User: The target is a DUF3277 domain-containing protein.

Target sequence: MSNEVHEYDAMNVTTTVGGIVITGYSDGSLVECSQDNDNFTTKVSAQGDVGVANSNNPLGTIKIMLTQTSPSLSYLNQLANSKATVPIWVTSNNEMKEKIGGTKAKVTKPADAKFSNNIEDREFDLKVFDYTVVPG

Starting nanobody, numbered sequentially along the chain: QVQLVESGGGMVQPGGSLRLSCAASGFISDDDLMSWVRRAPGKGPEWVSVIYIKDGSTSYADSVEGRFTISRDNAKNTLYLQMNSLKPEDTALYYCARTVEGPSGPTSYWGQGTQVTVSS

A model of the two together, with the target as the first chain:
Amino acid sequence: MSNEVHEYDAMNVTTTVGGIVITGYSDGSLVECSQDNDNFTTKVSAQGDVGVANSNNPLGTIKIMLTQTSPSLSYLNQLANSKATVPIWVTSNNEMKEKIGGTKAKVTKPADAKFSNNIEDREFDLKVFDYTVVPG
Amino acid sequence: QVQLVESGGGMVQPGGSLRLSCAASGFISDDDLMSWVRRAPGKGPEWVSVIYIKDGSTSYADSVEGRFTISRDNAKNTLYLQMNSLKPEDTALYYCARTVEGPSGPTSYWGQGTQVTVSS
């Protein structure tokens, strides 16, 4: 049993899109990374037998949450409008180093916009065609 | 201290060529990324190209693929953008950007830009 303390600071998580650092994140939610599909599927028969099928689908999704005042908003909207294929990398420079992303991604659409008397969030989904989690 | 100075812009006729240069201060680390971004009059920033210093891999916006080439001269700490078959829609202020690893993660630095004008 280990009593070690490990520290994590969200300020050490950085995302680059097209080689450019993205800034102006929403408070509390920065970036979410997920692979779209499992690496395999299973099926259990009526008799309890298990079948497994492997999958080679490398699609993933990276969600970026910015405030409407973010200086990166115009850049990501322009990437969406131009349908550019860009690299995206999410890097955690914490005690446990992580690098997640891919070399080919698209911003799926411009962020939905809400205008109110509050500062609102702007969410971008990037579809990553070669989703990669670099082992630490 | 990171400084970037772009040069090589100017006026050119449609179909012409220009080569932009971006001189970077200090030593460029293998972990750096270098990019070109342009801003046309009345438009937001448009990503053009990126090069990964470590392996030399490159990527381009669809609008310039096949016409523009990003490259780097390691000995001169200089990034280049060779622009061929220029069109009026390529008219813009072209910035180079360098993304440098630091203690708290990567930071992007920008030059002042060099103007490219494509017109008859």

Advisor: All structures and effects on binding here are computed predictions, plausible but not measured.

User: With S59Y+S108T, does the nanobody still hold onto the target as well as before?

Advisor: Yes, it is predicted to hold on even better, and becomes the best design so far. S59 only grazes target P87, whereas Y59 rests against target P87 and T103. T108 keeps serine's hydrogen bond to the target's V21 backbone, while its packing shifts from V21 to I20. Threonine's extra methyl may suit that nonpolar patch, but either mutation could explain the gain.

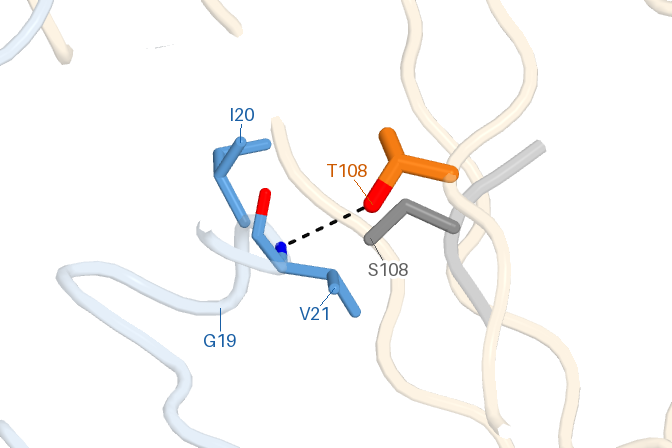
S108T beside target G19, I20 and V21, with the old side chain gray, the new one orange and target residues blue. In every panel, a dashed line is a polar contact in that particular model; a bond that most other predictions lack is treated as absent in the text.

User: Does Y59S+S104G+T108L compromise binding?

Advisor: Yes, predicted binding falls sharply, with no reliable pose. The mutations remove the ring against target P87 and T103, a side chain brushing target M11, and the hydroxyl bonded to target V21. Leucine cannot replace that bond, which may matter.

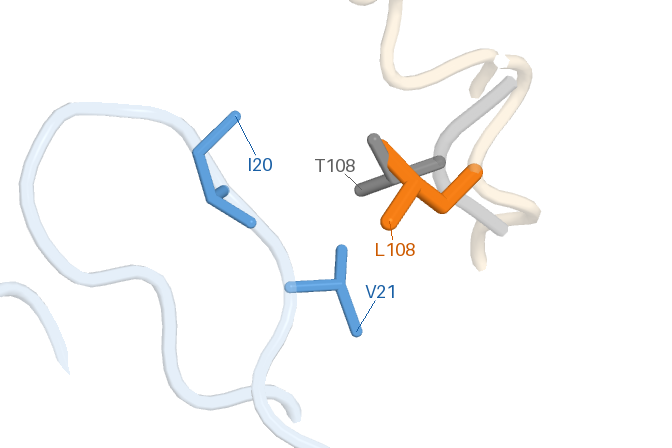
T108L, overlaid on the earlier pose, near target I20 and V21.

User: After Y59S+P106L+T108D, how well does it bind?

Advisor: Probably far less well, and the model cannot place it confidently. Besides losing Y59, it gives up a rigid CDR3 proline against target T14. Aspartate would also put a charge beside the target's nonpolar I20 and V21.

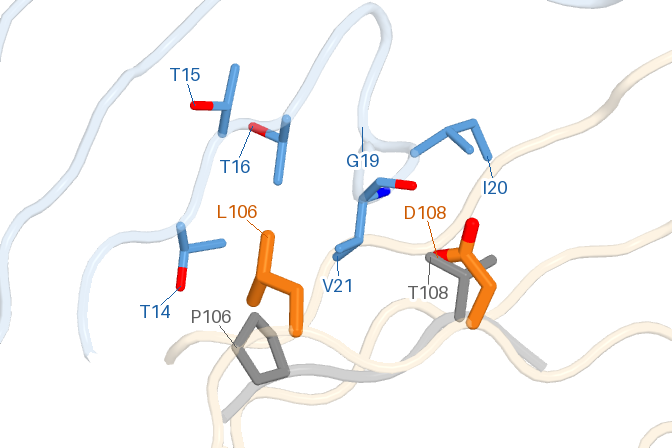
P106L+T108D, overlaid on the earlier pose, near target T14, I20 and V21.

User: Does Y59I+G105L+T107W hold on as well as the best design so far?

Advisor: No, its predicted hold is much weaker and its placement uncertain. Isoleucine replaces the ring against target P87 and T103. G105 has no lasting contact and T107 only skims target V21, but bulky replacements might distort their loop.

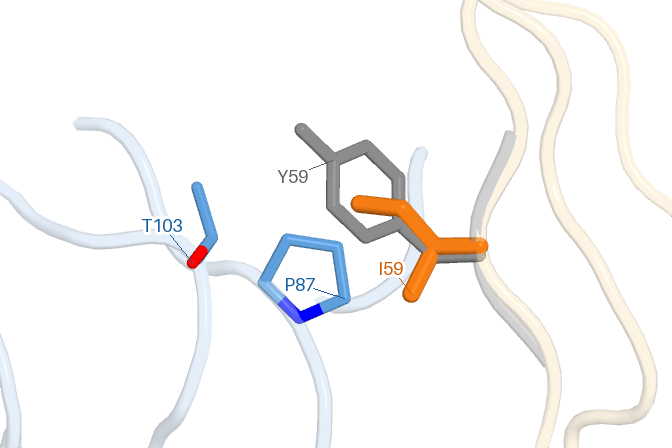
Y59I, overlaid on the earlier pose, near target P87 and T103.

User: Is binding compromised by S35M+T99L+S104M?

Advisor: Yes, severely in the prediction, which finds no dependable pose. S35 and T99 hydrogen-bond to the target backbone at G18 and G19 respectively, while S104 grazes target M11. The nonpolar replacements cannot make those bonds, a likely cost.

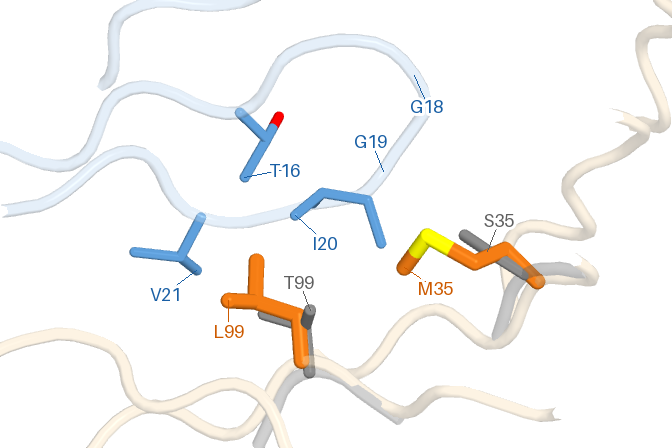
S35M+T99L, overlaid on the earlier pose, near target G18 and G19.

User: How well does it bind after V50T+Y59V+A97L?

Advisor: Much less well, the model suggests, with no clear docking position. Threonine adds polarity where V50 meets target G18, and valine has less reach than Y59 toward target P87 and T103. Leucine may crowd target I20, which A97 just reaches.

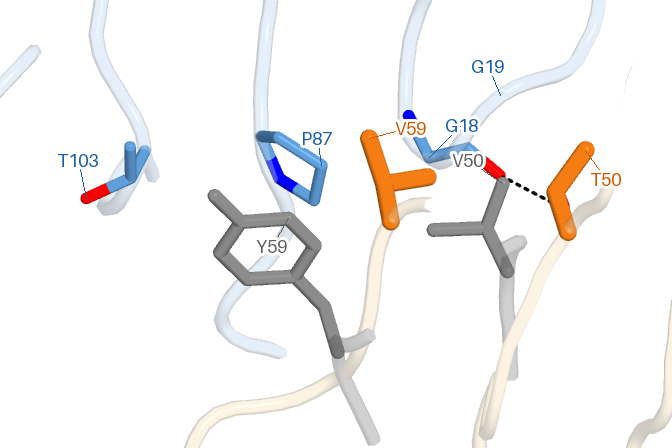
V50T+Y59V near target G18, G19, P87 and T103.

User: Does Y52F+Y59S+T108L keep its grip?

Advisor: No, the predicted grip is far weaker, and no pose is trustworthy. Phenylalanine could in principle preserve Y52's packing against target W89, so suspicion falls more on losing Y59's packing or T108's bond to target V21.

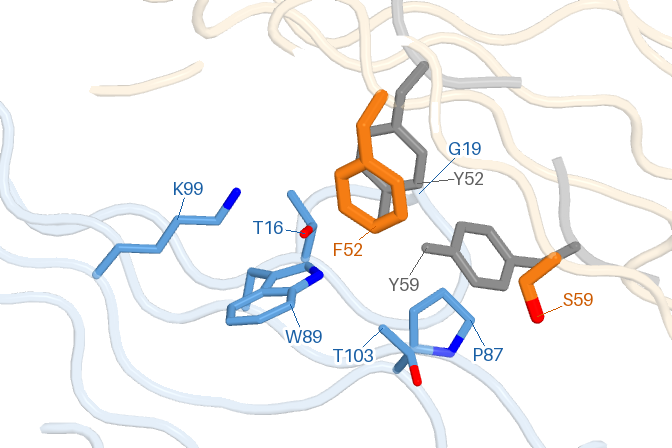
Y52F+Y59S near target P87, W89 and T103.

User: Does Y59F+T99L compromise binding?

Advisor: Yes, a large loss is predicted, leaving the pose unresolved. F59 retains an aromatic ring, whereas L99 lacks the hydroxyl that bonds to target G19. T99L seems the likelier cause, though this round does not isolate it.

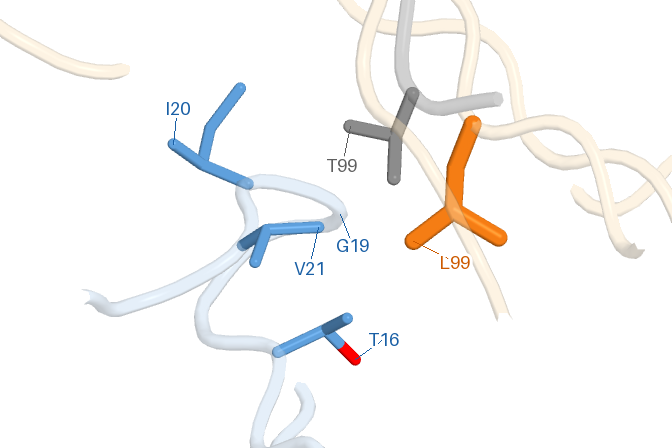
T99L near target T16, G19, I20 and V21.

User: After L33V+Y59S+G102Y, how well does it bind?

Advisor: Far better, by prediction, so this is now the best design so far, with T108 retained. V33 only grazes target G19, where L33 packs against it. S59 contacts target P87 but gives up T103, and neither G102 nor Y102 makes a steady contact. These contacts do not explain the gain, but they show that Y59 is dispensable in this combination.

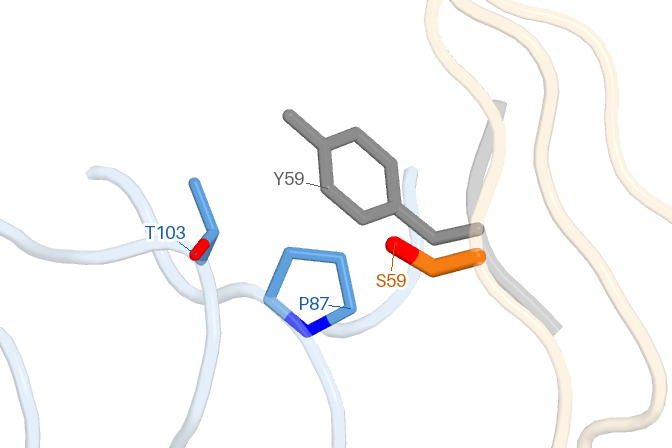
Y59S near target P87 and T103.

User: With E101Y+T107V added, does it hold on as well as before?

Advisor: Yes, about as well in the model, and the mutations are not carried forward. Y101 brushes target T16, where E101 has no steady partner, and V107 skims target V21 as T107 does. Both positions appear peripheral.

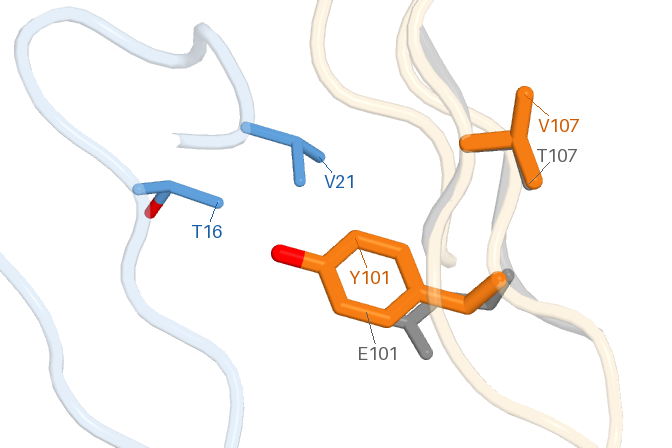
E101Y+T107V near target T16 and V21.

User: Does S35D+Y52R+T99I compromise binding relative to the best design so far?

Advisor: Yes, computed binding drops steeply, without a credible pose. The hydroxyls bonded to target G18 and G19 disappear, and a flexible, charged arginine replaces the ring against target P87 and W89. Any of these could hurt.

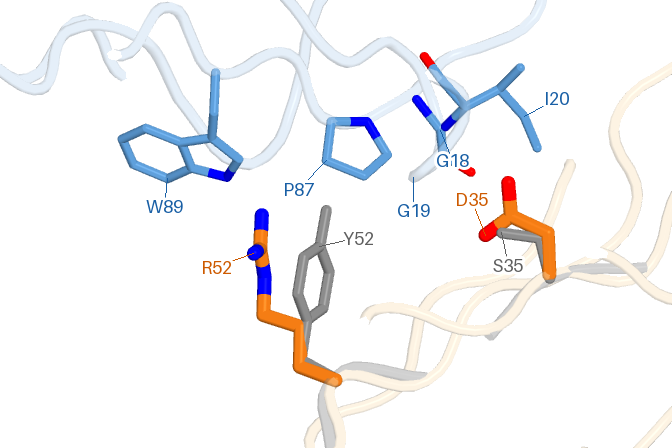
S35D+Y52R, overlaid on the earlier pose, near target G18, P87 and W89.

User: How does binding fare after S35R+T99Q+T108L?

Advisor: It is expected to be far worse, and the new contacts are uncertain. Three small hydroxyl residues bonded to the target backbone at G18, G19 and V21 go at once. Arginine and glutamine can donate hydrogen bonds but are probably too long here.

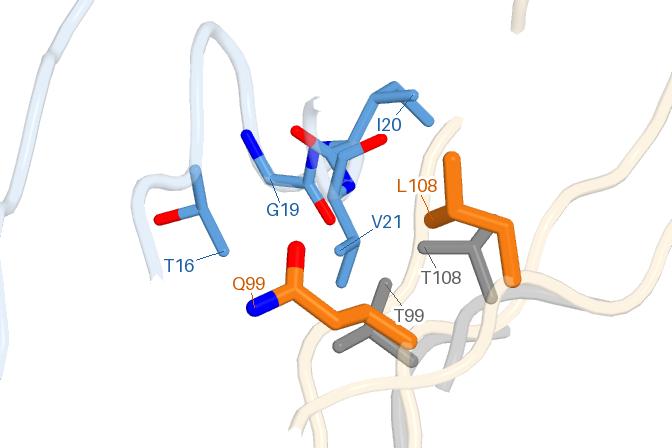
T99Q+T108L, overlaid on the earlier pose, near target G19, I20 and V21.

User: Does D31F+Y52F+T108L still hold the target as well?

Advisor: No, it is predicted to hold far less well, with no settled pose. D31 has no steady contact to lose, and F52 keeps a ring for target P87 and W89. Losing T108's bond to target V21 is again a plausible cause, although Y52's hydroxyl could matter too.

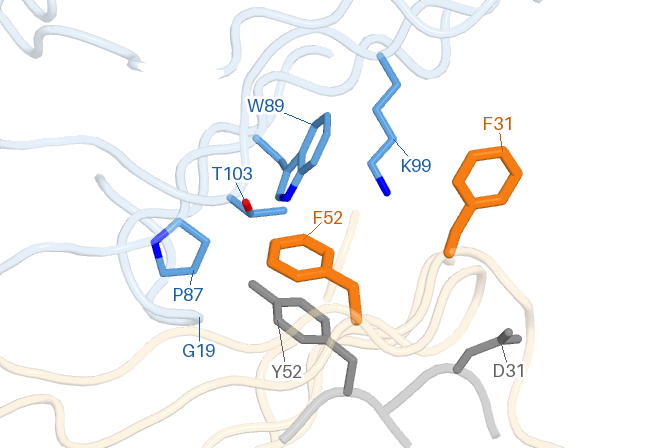
D31F+Y52F near target G19, P87 and W89.

User: Does V33K+T99M impair binding?

Advisor: Yes, greatly, according to the model, which cannot dock it reliably. Lysine brings length and charge where V33 lightly meets target G19, and methionine cannot reproduce T99's bond to that same residue. Both may obstruct a close approach.

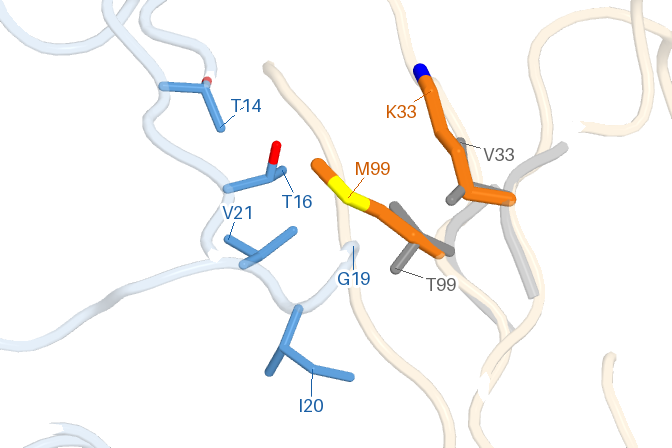
V33K+T99M, overlaid on the earlier pose, near target T16, G19 and I20.

User: After V33T+V50I+G105A, how well does it bind?

Advisor: Probably less well, though the model still yields a pose. T33 grazes target G19 as V33 does. V50 sits against target G18 and P87, but I50 only brushes them and G19, while A105 loses glycine's faint contact with target T14. Elsewhere, Y52 loses its packing with target W89, S59 its packing with target P87, and P103 its backbone hydrogen bond to target N93. Slight extra bulk may be nudging the surfaces apart.

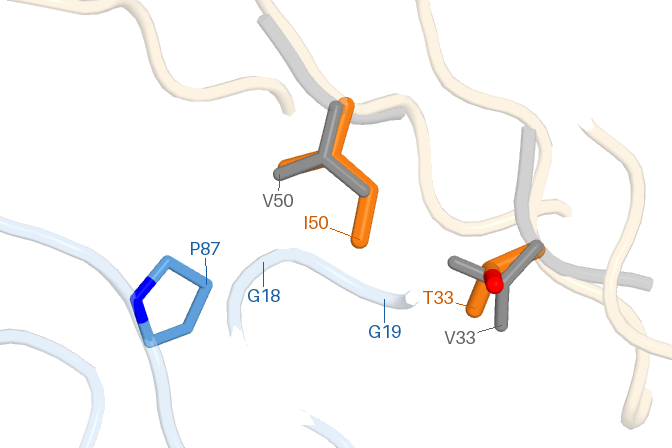
V33T+V50I near target G18, G19 and P87.

User: Does T99I+P106I+T108R hold on as well as the best design so far?

Advisor: No, the expected hold is much poorer, with no convincing pose. I99 is branched like threonine but has no hydroxyl for target G19. The proline against target T14 and V21 also goes, and arginine seems ill suited to T108's snug site on target I20 and V21.

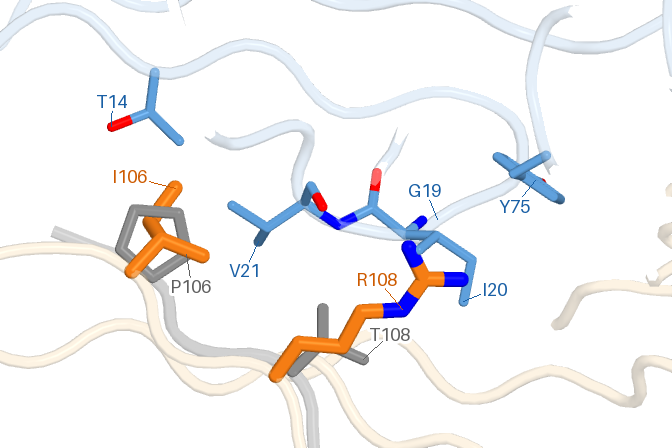
P106I+T108R, overlaid on the earlier pose, near target T14, I20, V21 and Y75.

User: Is binding compromised by T107D+T108L?

Advisor: Yes, heavily in the prediction, and the placement is unreliable. Aspartate adds charge where T107 skims target V21. Leucine could offer packing to target I20 and V21 but forfeits the hydroxyl's bond to the backbone. Every variant containing T108L fares far worse, though always with other mutations present.

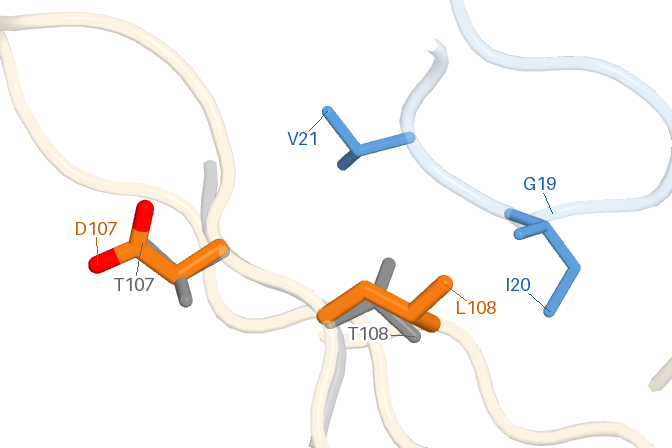
T107D+T108L, overlaid on the earlier pose, near target G19, I20 and V21.

User: Which design is best overall?

Advisor: The one from round nine, which differs from the start by L33V+G102Y+S108T, with position 59 back to serine. It is predicted to bind far better than the start, with moderate confidence in its interface.

Final sequence: QVQLVESGGGMVQPGGSLRLSCAASGFISDDDVMSWVRRAPGKGPEWVSVIYIKDGSTSYADSVEGRFTISRDNAKNTLYLQMNSLKPEDTALYYCARTVEYPSGPTTYWGQGTQVTVSS

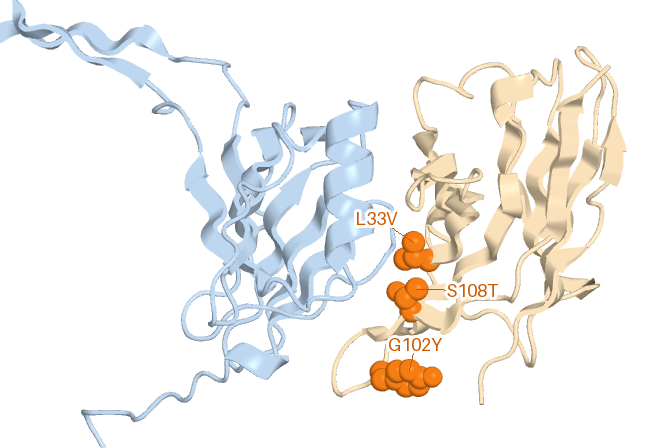
The whole final complex, with the target pale blue, the binder pale orange and side chains that differ from the start as orange spheres.

User: What does this target want from a binder?

Advisor: The predictions favor small hydroxyl side chains that reach the backbone of one target loop: binder S35 to G18, T99 to G19 and T108 to V21. Binder W47 adds another hydrogen bond to target G18.

Around these bonds, they favor nonpolar and aromatic packing. The binder's V37 and W110 meet target I20, while its P45 and W47 both meet target Y75, although no round varies these framework residues. A compact V50 fits target G18 and P87, Y52's ring lies against target P87 and W89, and P106 covers target T14 and V21. Binder V33, S59 and Y102 are favored as a set, for reasons the contacts leave unclear.

The predictions argue against long, charged or purely nonpolar side chains at binder positions 35, 99 and 108 and, more tentatively, against replacing V50, Y52 or P106. Since every round combines mutations, these preferences for single positions remain inferences.